User: The target is an HK97 gp10 family phage protein from Eubacteriales.

Target sequence: MAEGFEFSFDGLEELQRDLEKAVQKAPAQAEKTLIELAKEFKKSAKKRAKEDTKHVKREAGEERKAIANRWGHKLVGDRLGAAALVWNSAPHFHLVEDGHQLVRGGRAIGFVPGKHIMEKTMTEYKDVVPERFEKMIEDILKESDLN

Starting minibinder: QDRLLDMSPEQKEEILKAKRKAKSGKERAKILRDYLGNFSYDIDITYGEEAYDLLAADGDGDDDDAEAALRAFTEEELKNLYAFTIRFRDEPEQ

In silico complex, binder last:
């Protein structure tokens, strides 16, 4: 038999090229997806906060102190990946979110129900976040297949 | 440093075995999607010290607002700091 033993690495090399494309794109795409989601969450939370606190009396020129105007977002690194966060910097945000007791003369006389602005917005995003990452993965795979 | 993907020799061999059996681009895309989909993402509201540490970390975003928020919360008020958090990790979630 004149056929030499031939060790084909075609499957390995093709897979490595596909994975190299995905690996090169995935970190940047994940960070882009995270910050886009954070910005969208912030907009949705702001809209909800405006609606849920529109009854709050405020002095002229103090609109920046409104809970609706105190949202921030940030993308941070993590040892195992990345994280996006959205916060509200109002010192009393937790009282609006979770509710609080009405106290008069040292006695609890009632309870103001929480608005749960952040929690409701998170519930909205429980389906959105996985779907957005699935789309990101599909986009990366499509780009890898074009070669 | 790759934050999202780290592949061991064993993982490479497993993928190669599955790919050699695949007969269409759809099967190959499924294999790669399954591998990439093993990274985890989670969503939570974080509180207190954890939220503070995230806000204080180096990052990209509303850094001036983050710094102002960190200065506004005393140690006793840290429990009042809430952050919605989306994490994307390069290890599978259990």
């Amino acid at each position: 038999m004149a056929e030499g033993f031939e060790f084909s690495f075609d499957g390995l090399e093709e897979l490595q090229r596909d994975l190299e494309k995905a690996v090169q794109k995935a970190p940047a795409q994940a960070e882009k997806t995270l910050i886009e989601l954070a910005k969208e969450f912030k907009k949705s939370a702001k809209k909800r906060a405006k609606e849920d606190t529109k009854h709050v009396k405020r002095e002229a020129g103090e609109e920046r102190k409104a809970i609706a105007n105190r949202w921030g977002h940030k993308l941070v690194g993590d040892r195992l990946g990345a994280a996006a966060l959205v916060w509200n910097s109002a010192p009393h945000f937790h009282l609006v979110e979770d509710g609080h007791q009405l106290v008069r003369g040292g006695r609890a006389i009632g309870f103001v129900p929480g608005k749960h602005i952040m929690e409701k917005t998170m519930t909205e995003y429980k389906d959105v976040v996985p779907e957005r990452f699935e789309k990101m993965i599909e986009d990366i795979l499509k780009e890898s297949d074009l070669n | 440093q790759d934050r999202l993907l780290d592949m061991s020799p064993e993982q490479k061999e497993e993928i190669l075995k599955a790919k050699r059996k695949a007969k269409s681009g759809k099967e190959r895309a499924k294999i790669l999607r399954d591998y990439l989909g093993n990274f985890s993402y989670d969503i939570d509201i974080t509180y207190g010290e954890e939220a503070y540490d995230l806000l204080a970390a180096d990052g990209d975003g509303d850094d001036d607002d983050a710094e102002a928020a960190l200065r506004a919360f005393t140690e006793e008020e840290l429990k009042n700091l809430y952050a919605f958090t989306i994490r994307f990790r390069d290890e599978p979630e259990q």

Model: All structures here are computer models, and every binding outcome is predicted from them rather than measured.

User: The first substitution is F to V at position 84. The binder's F84 rests against the target's F41, V86, M118 and M122. Is predicted binding diminished?

Model: No, it is essentially undiminished, and the starting sequence remains the working design. V84 keeps F41, M118 and the backbone hydrogen bond to V86, but loses side-chain packing with V86 and M122. The binder's I43 now reaches the target's F41 and Y125, perhaps compensating.

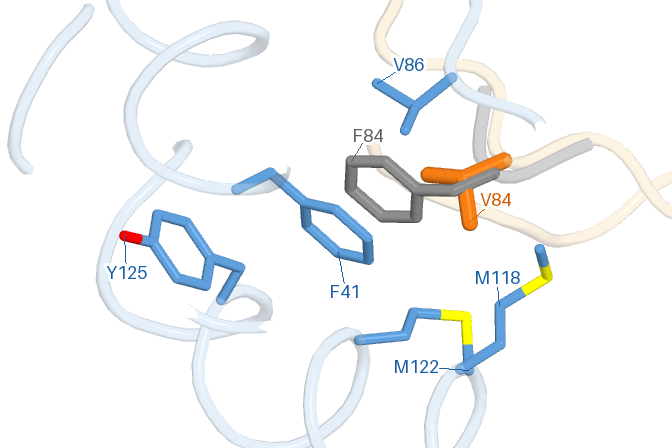
F to V at position 84 near F41, M118 and M122, with the old side chain gray, the new one orange and target residues blue. These views use one predicted model apiece and draw its polar contacts as dashes; the text counts only contacts that most of the models share.

User: Next is E to D at position 77, a loop residue with no lasting target contact. How does this alter the interaction?

Model: The predicted interaction is enhanced, and D77 enters the working design. It only grazes the target's P91, while the binder's I43 loses the target's M122, so the contacts do not explain the gain.

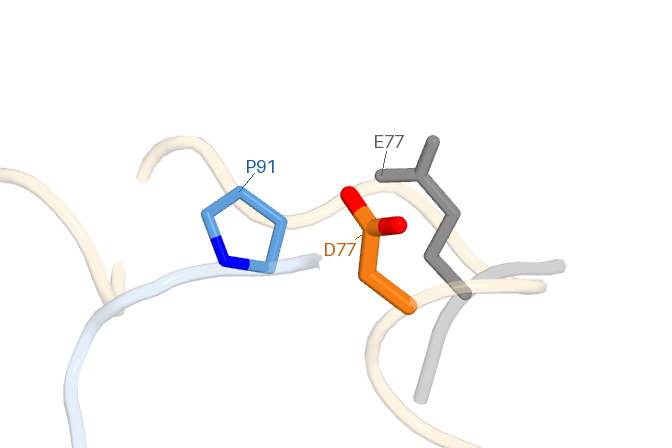
E to D at position 77, with the target's P91.

User: Now K to M at position 12 and L to V at position 81. K12, in the first helix, touches the target's L12, and L81, in a loop, touches its W87. Tighter or looser?

Model: Looser, in the prediction. M12 meets the target's Q16 instead, and V81 has no consistent partner. The shorter valine may fail to reach W87, but either substitution could be responsible.

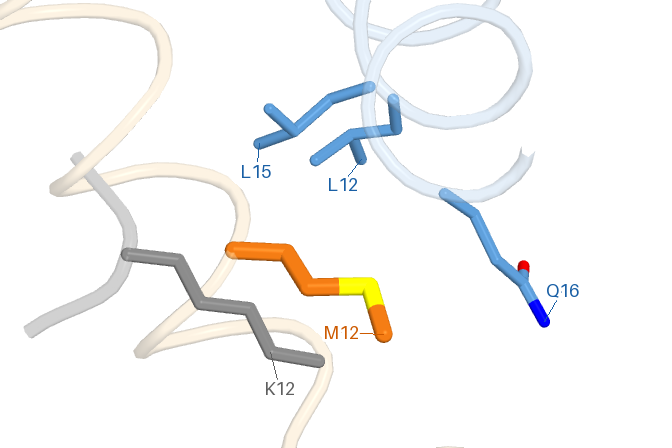
K to M at position 12, with the target's L12, L15 and Q16.

User: Take G to K at position 25, where the second helix just brushes the target's E138 and N147. Does modelled binding weaken?

Model: No, it stays about level, so the working design keeps G25. The lysine forms a salt bridge and hydrogen bond with the target's D145 and lies against L146. Charge pairs near a chain end may add little, since water competes for them.

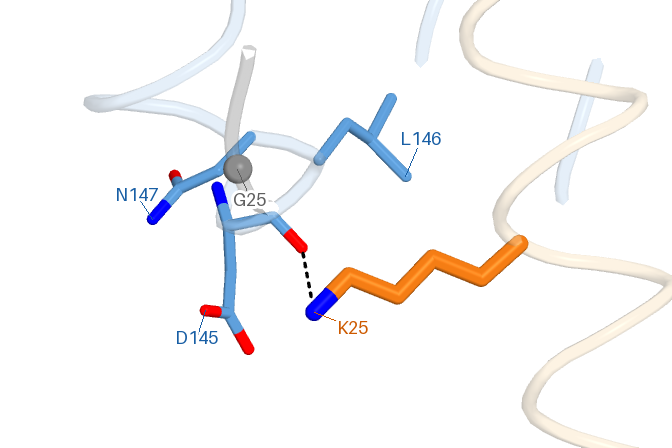
G to K at position 25 by the target's D145, L146 and N147, with the old binder overlaid on the new pose.

User: This round pairs D to T at position 62 with Y to V at position 82. The loop residue D62 forms a salt bridge with the target's K42, touches G72 and hydrogen-bonds to H73. Y82, in the third strand, contacts the target's F93, H94, E97 and M118 and hydrogen-bonds to D98. What happens to the interaction?

Model: It is predicted to be greatly diminished. T62 retains only hydrogen bonding to H73, and V82 reaches only F93 and H94. Threonine lacks the charge and valine the ring and hydroxyl, so both plausibly contribute, in unknown shares.

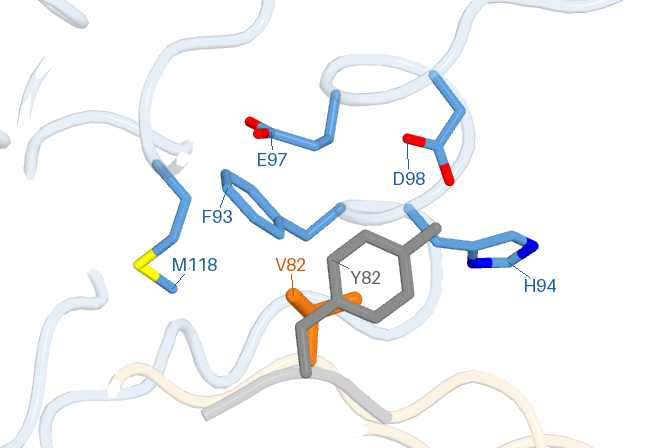
Y to V at position 82, with the target's F93, H94, E97, D98 and M118.

User: What about F to Y at position 84, where the phenylalanine sits among the target's F41, V86, M118 and M122? Tighter or looser?

Model: Much looser, by the computation, although Y84 keeps the same partners. Since the smaller, nonpolar valine is tolerated, the likely problem is burying a hydroxyl in a greasy pocket.

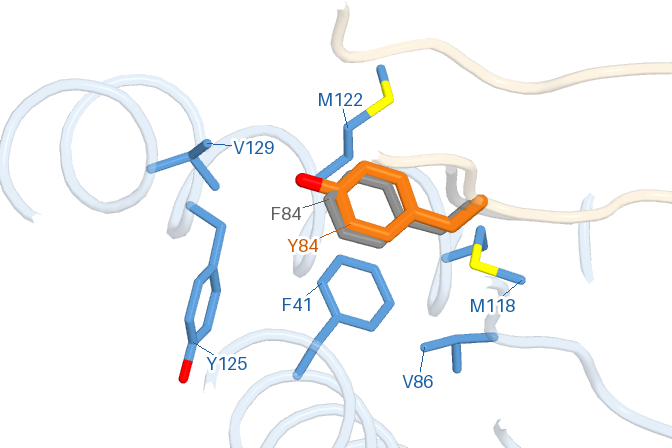
F to Y at position 84, with the target's F41, V86, M118 and M122.

User: Consider L to V at position 36 with L to Y at position 55. Both are helical: L36 touches the target's L19, while L55 lies over its L85 and W87 and hydrogen-bonds to K74 through the backbone. Is binding expected to drop?

Model: Yes, it is expected to drop, and neither is kept. V36 trades L19 for A22 and L141, and Y55 loses L85. The salt bridge to the target's K42 also passes from the binder's D62 to D64. The bulkier tyrosine may unsettle this region, though its effect is not isolated.

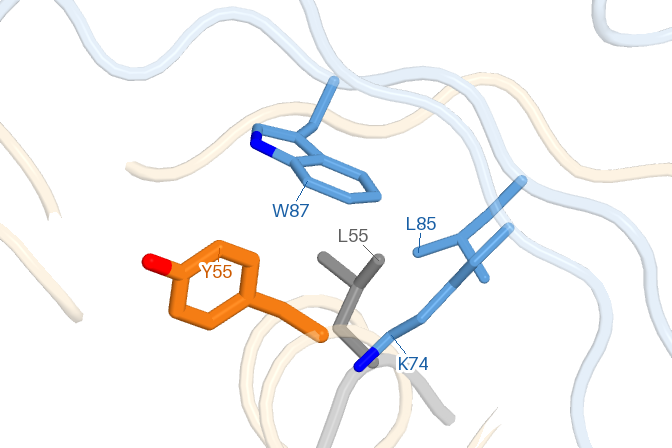
L to Y at position 55, with the target's K74, L85 and W87.

User: Next come Y to L at position 41 and E to D at position 67. Y41, in the first strand, contacts the target's P130 and F133, and E67, in the fourth helix, forms a salt bridge with its K74. How does the interaction change?

Model: The modelled interaction is diminished. L41 keeps both partners and adds V129, but D67 hardly reaches K74. The shorter acid's lost salt bridge is a plausible cause, though the leucine may share the blame.

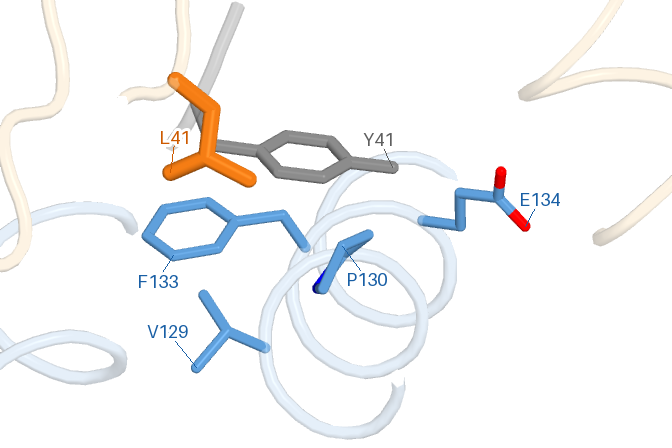
Y to L at position 41, with the target's V129, P130 and F133.

User: Try R to Y at position 33 with Y to F at position 41. R33, in the second helix, forms a salt bridge with the target's E134 and touches I137, while Y41 meets P130 and F133. Tighter or looser?

Model: Looser, as predicted by the models. Y33 lies against F133 and I137 without the salt bridge, and F41 of the binder adds the target's V129. The extra nonpolar contact may not repay the lost charge pair, but the two substitutions cannot be separated.

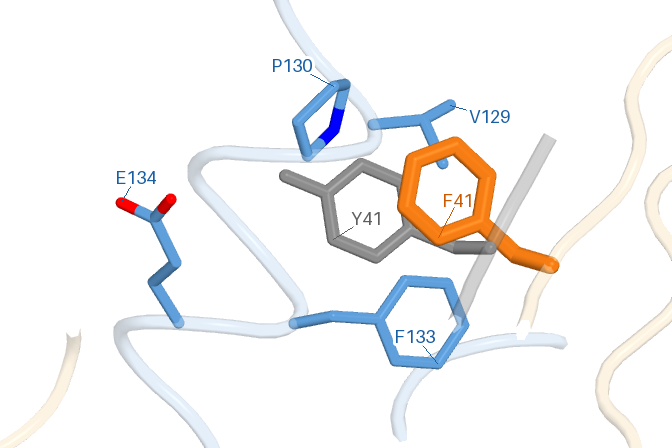
Y to F at position 41, with the target's V129, P130, F133 and E134.

User: Now R to K at position 28 and D to E at position 44. R28, in the second helix, touches the target's L146 and N147, and D44, in the first strand, skims its M122. Is predicted binding diminished?

Model: No, it is about the same, and the working design stands. K28 has no regular partner, and E44 still only skims M122. Both keep their charge, and the arginine's contacts with the target's tail seem dispensable.

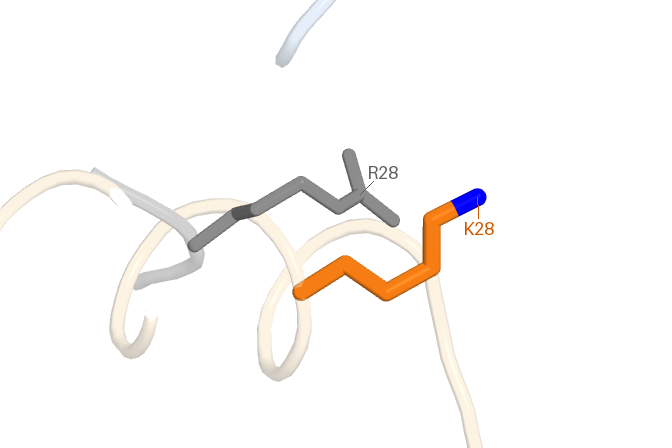
R to K at position 28, with the old binder overlaid on the new pose and no target residue near enough to draw.

User: The next substitution is L to K at position 32, where the second helix leans on the target's L141. What does it do to the interaction?

Model: The computed interaction is diminished. K32 keeps L141 and adds L146 and N147, while the binder's R33 loses the target's I137. A charged side chain probably suits this hydrophobic surface less well than leucine, despite reaching further.

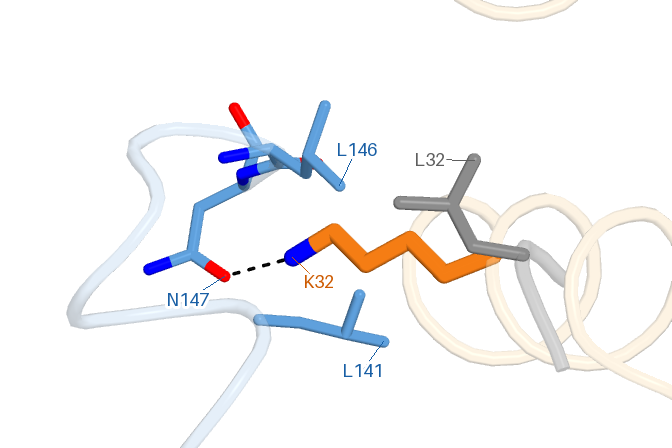
L to K at position 32, with the target's L141, L146 and N147.

User: Then N to R at position 80, a loop residue touching the target's H94. Tighter or looser?

Model: The prediction is far looser. R80 still touches H94, but the binder's F73 loses the target's P91, and its D62 loses G72 and a hydrogen bond to the H73 backbone. The long, charged arginine may disturb how nearby loops sit, though its own contact does not explain so large a drop.

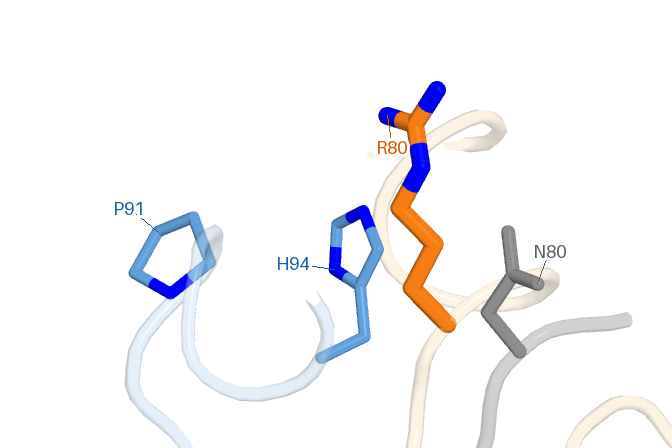
N to R at position 80, with the target's P91 and H94.

User: This round combines Y to I at position 41 with D to L at position 65. Y41 contacts the target's P130 and F133, and D65, in the fourth helix, has no stable partner in the working design. Does modelled binding weaken?

Model: No, it strengthens, and both substitutions join the working design. I41 keeps only F133. L65 settles against the target's R70, G72 and W87, with backbone hydrogen bonds to W87 and S89. Leucine suits a tryptophan surface and favors a helix more than aspartate does, so it is the likelier source of the gain, though it is not tested alone.

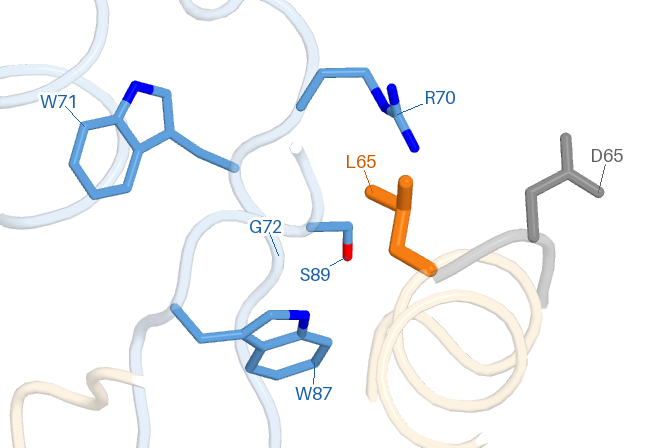
D to L at position 65, with the target's R70, G72, W87 and S89.

User: Take Y to P at position 82. The tyrosine spans the target's F93, H94, E97 and M118 and hydrogen-bonds to D98. How is the interaction altered?

Model: It is predicted to be severely diminished, and the models find no reliable binding arrangement. Proline removes the aromatic ring and hydroxyl and probably distorts the strand. The valine variant also fares badly, which fits a need for tyrosine's reach.

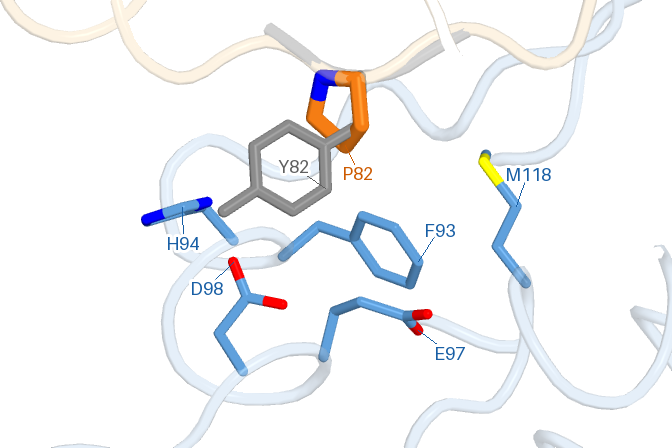
Y to P at position 82, with the target's F93, H94, E97, D98 and M118.

User: Consider F to E at position 88. F88, in the third strand, nestles against the target's A30, L34 and F133, with a backbone hydrogen bond to A82. Tighter or looser?

Model: Far looser in the prediction, with the binder's placement too uncertain to assign contacts. Burying a carboxylate in this nonpolar pocket is probably very costly.

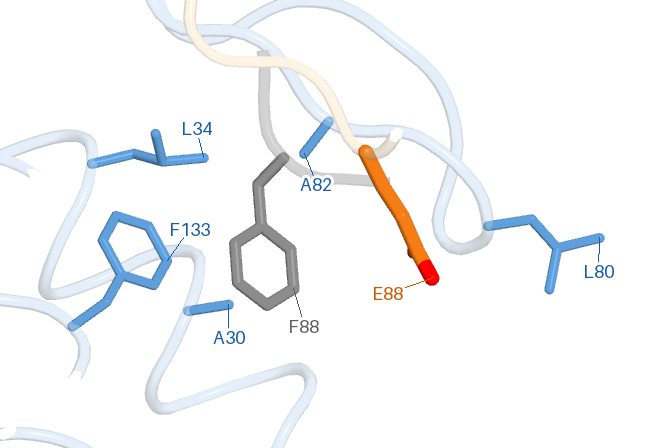
F to E at position 88, with the target's A30, L34, A82 and F133.

User: Which design is best overall, and what does this target want?

Model: The best carries E to D at position 77, Y to I at position 41 and D to L at position 65. Its predicted binding is far better than the start's, with a confidently modelled interface.

Final sequence: QDRLLDMSPEQKEEILKAKRKAKSGKERAKILRDYLGNFSIDIDITYGEEAYDLLAADGDGDDDLAEAALRAFTEEDLKNLYAFTIRFRDEPEQ

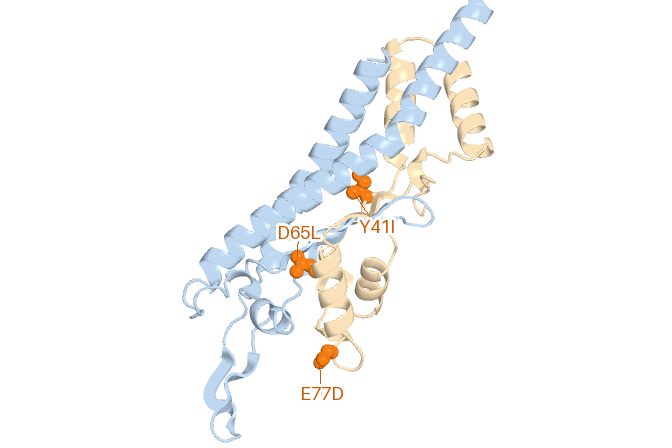
The final complex, with the target pale blue, the binder pale orange and the substituted side chains as orange spheres.

The predictions favor a binder strand that pairs with the target's backbone at A82, A84 and V86 and presents nonpolar side chains at binder positions 84, 86 and 88. Position 84 accepts phenylalanine or valine, and position 88 suits phenylalanine. Tyrosine at binder position 82 supplies both packing and a hydrogen bond to the target's D98.

Elsewhere on the binder, they favor leucine at 32 against the target's L141, and the small N80 and D77 in the loop. Evidence from paired substitutions supports leucines at 55 and 65 over the target's W87, isoleucine at 41 by its F133, and D62 facing its K42 and H73.

They disfavor a hydroxyl at binder position 84, charge at 32 or 88, proline at 82 and arginine at 80. Extra contacts with the target's tail bring no predicted benefit.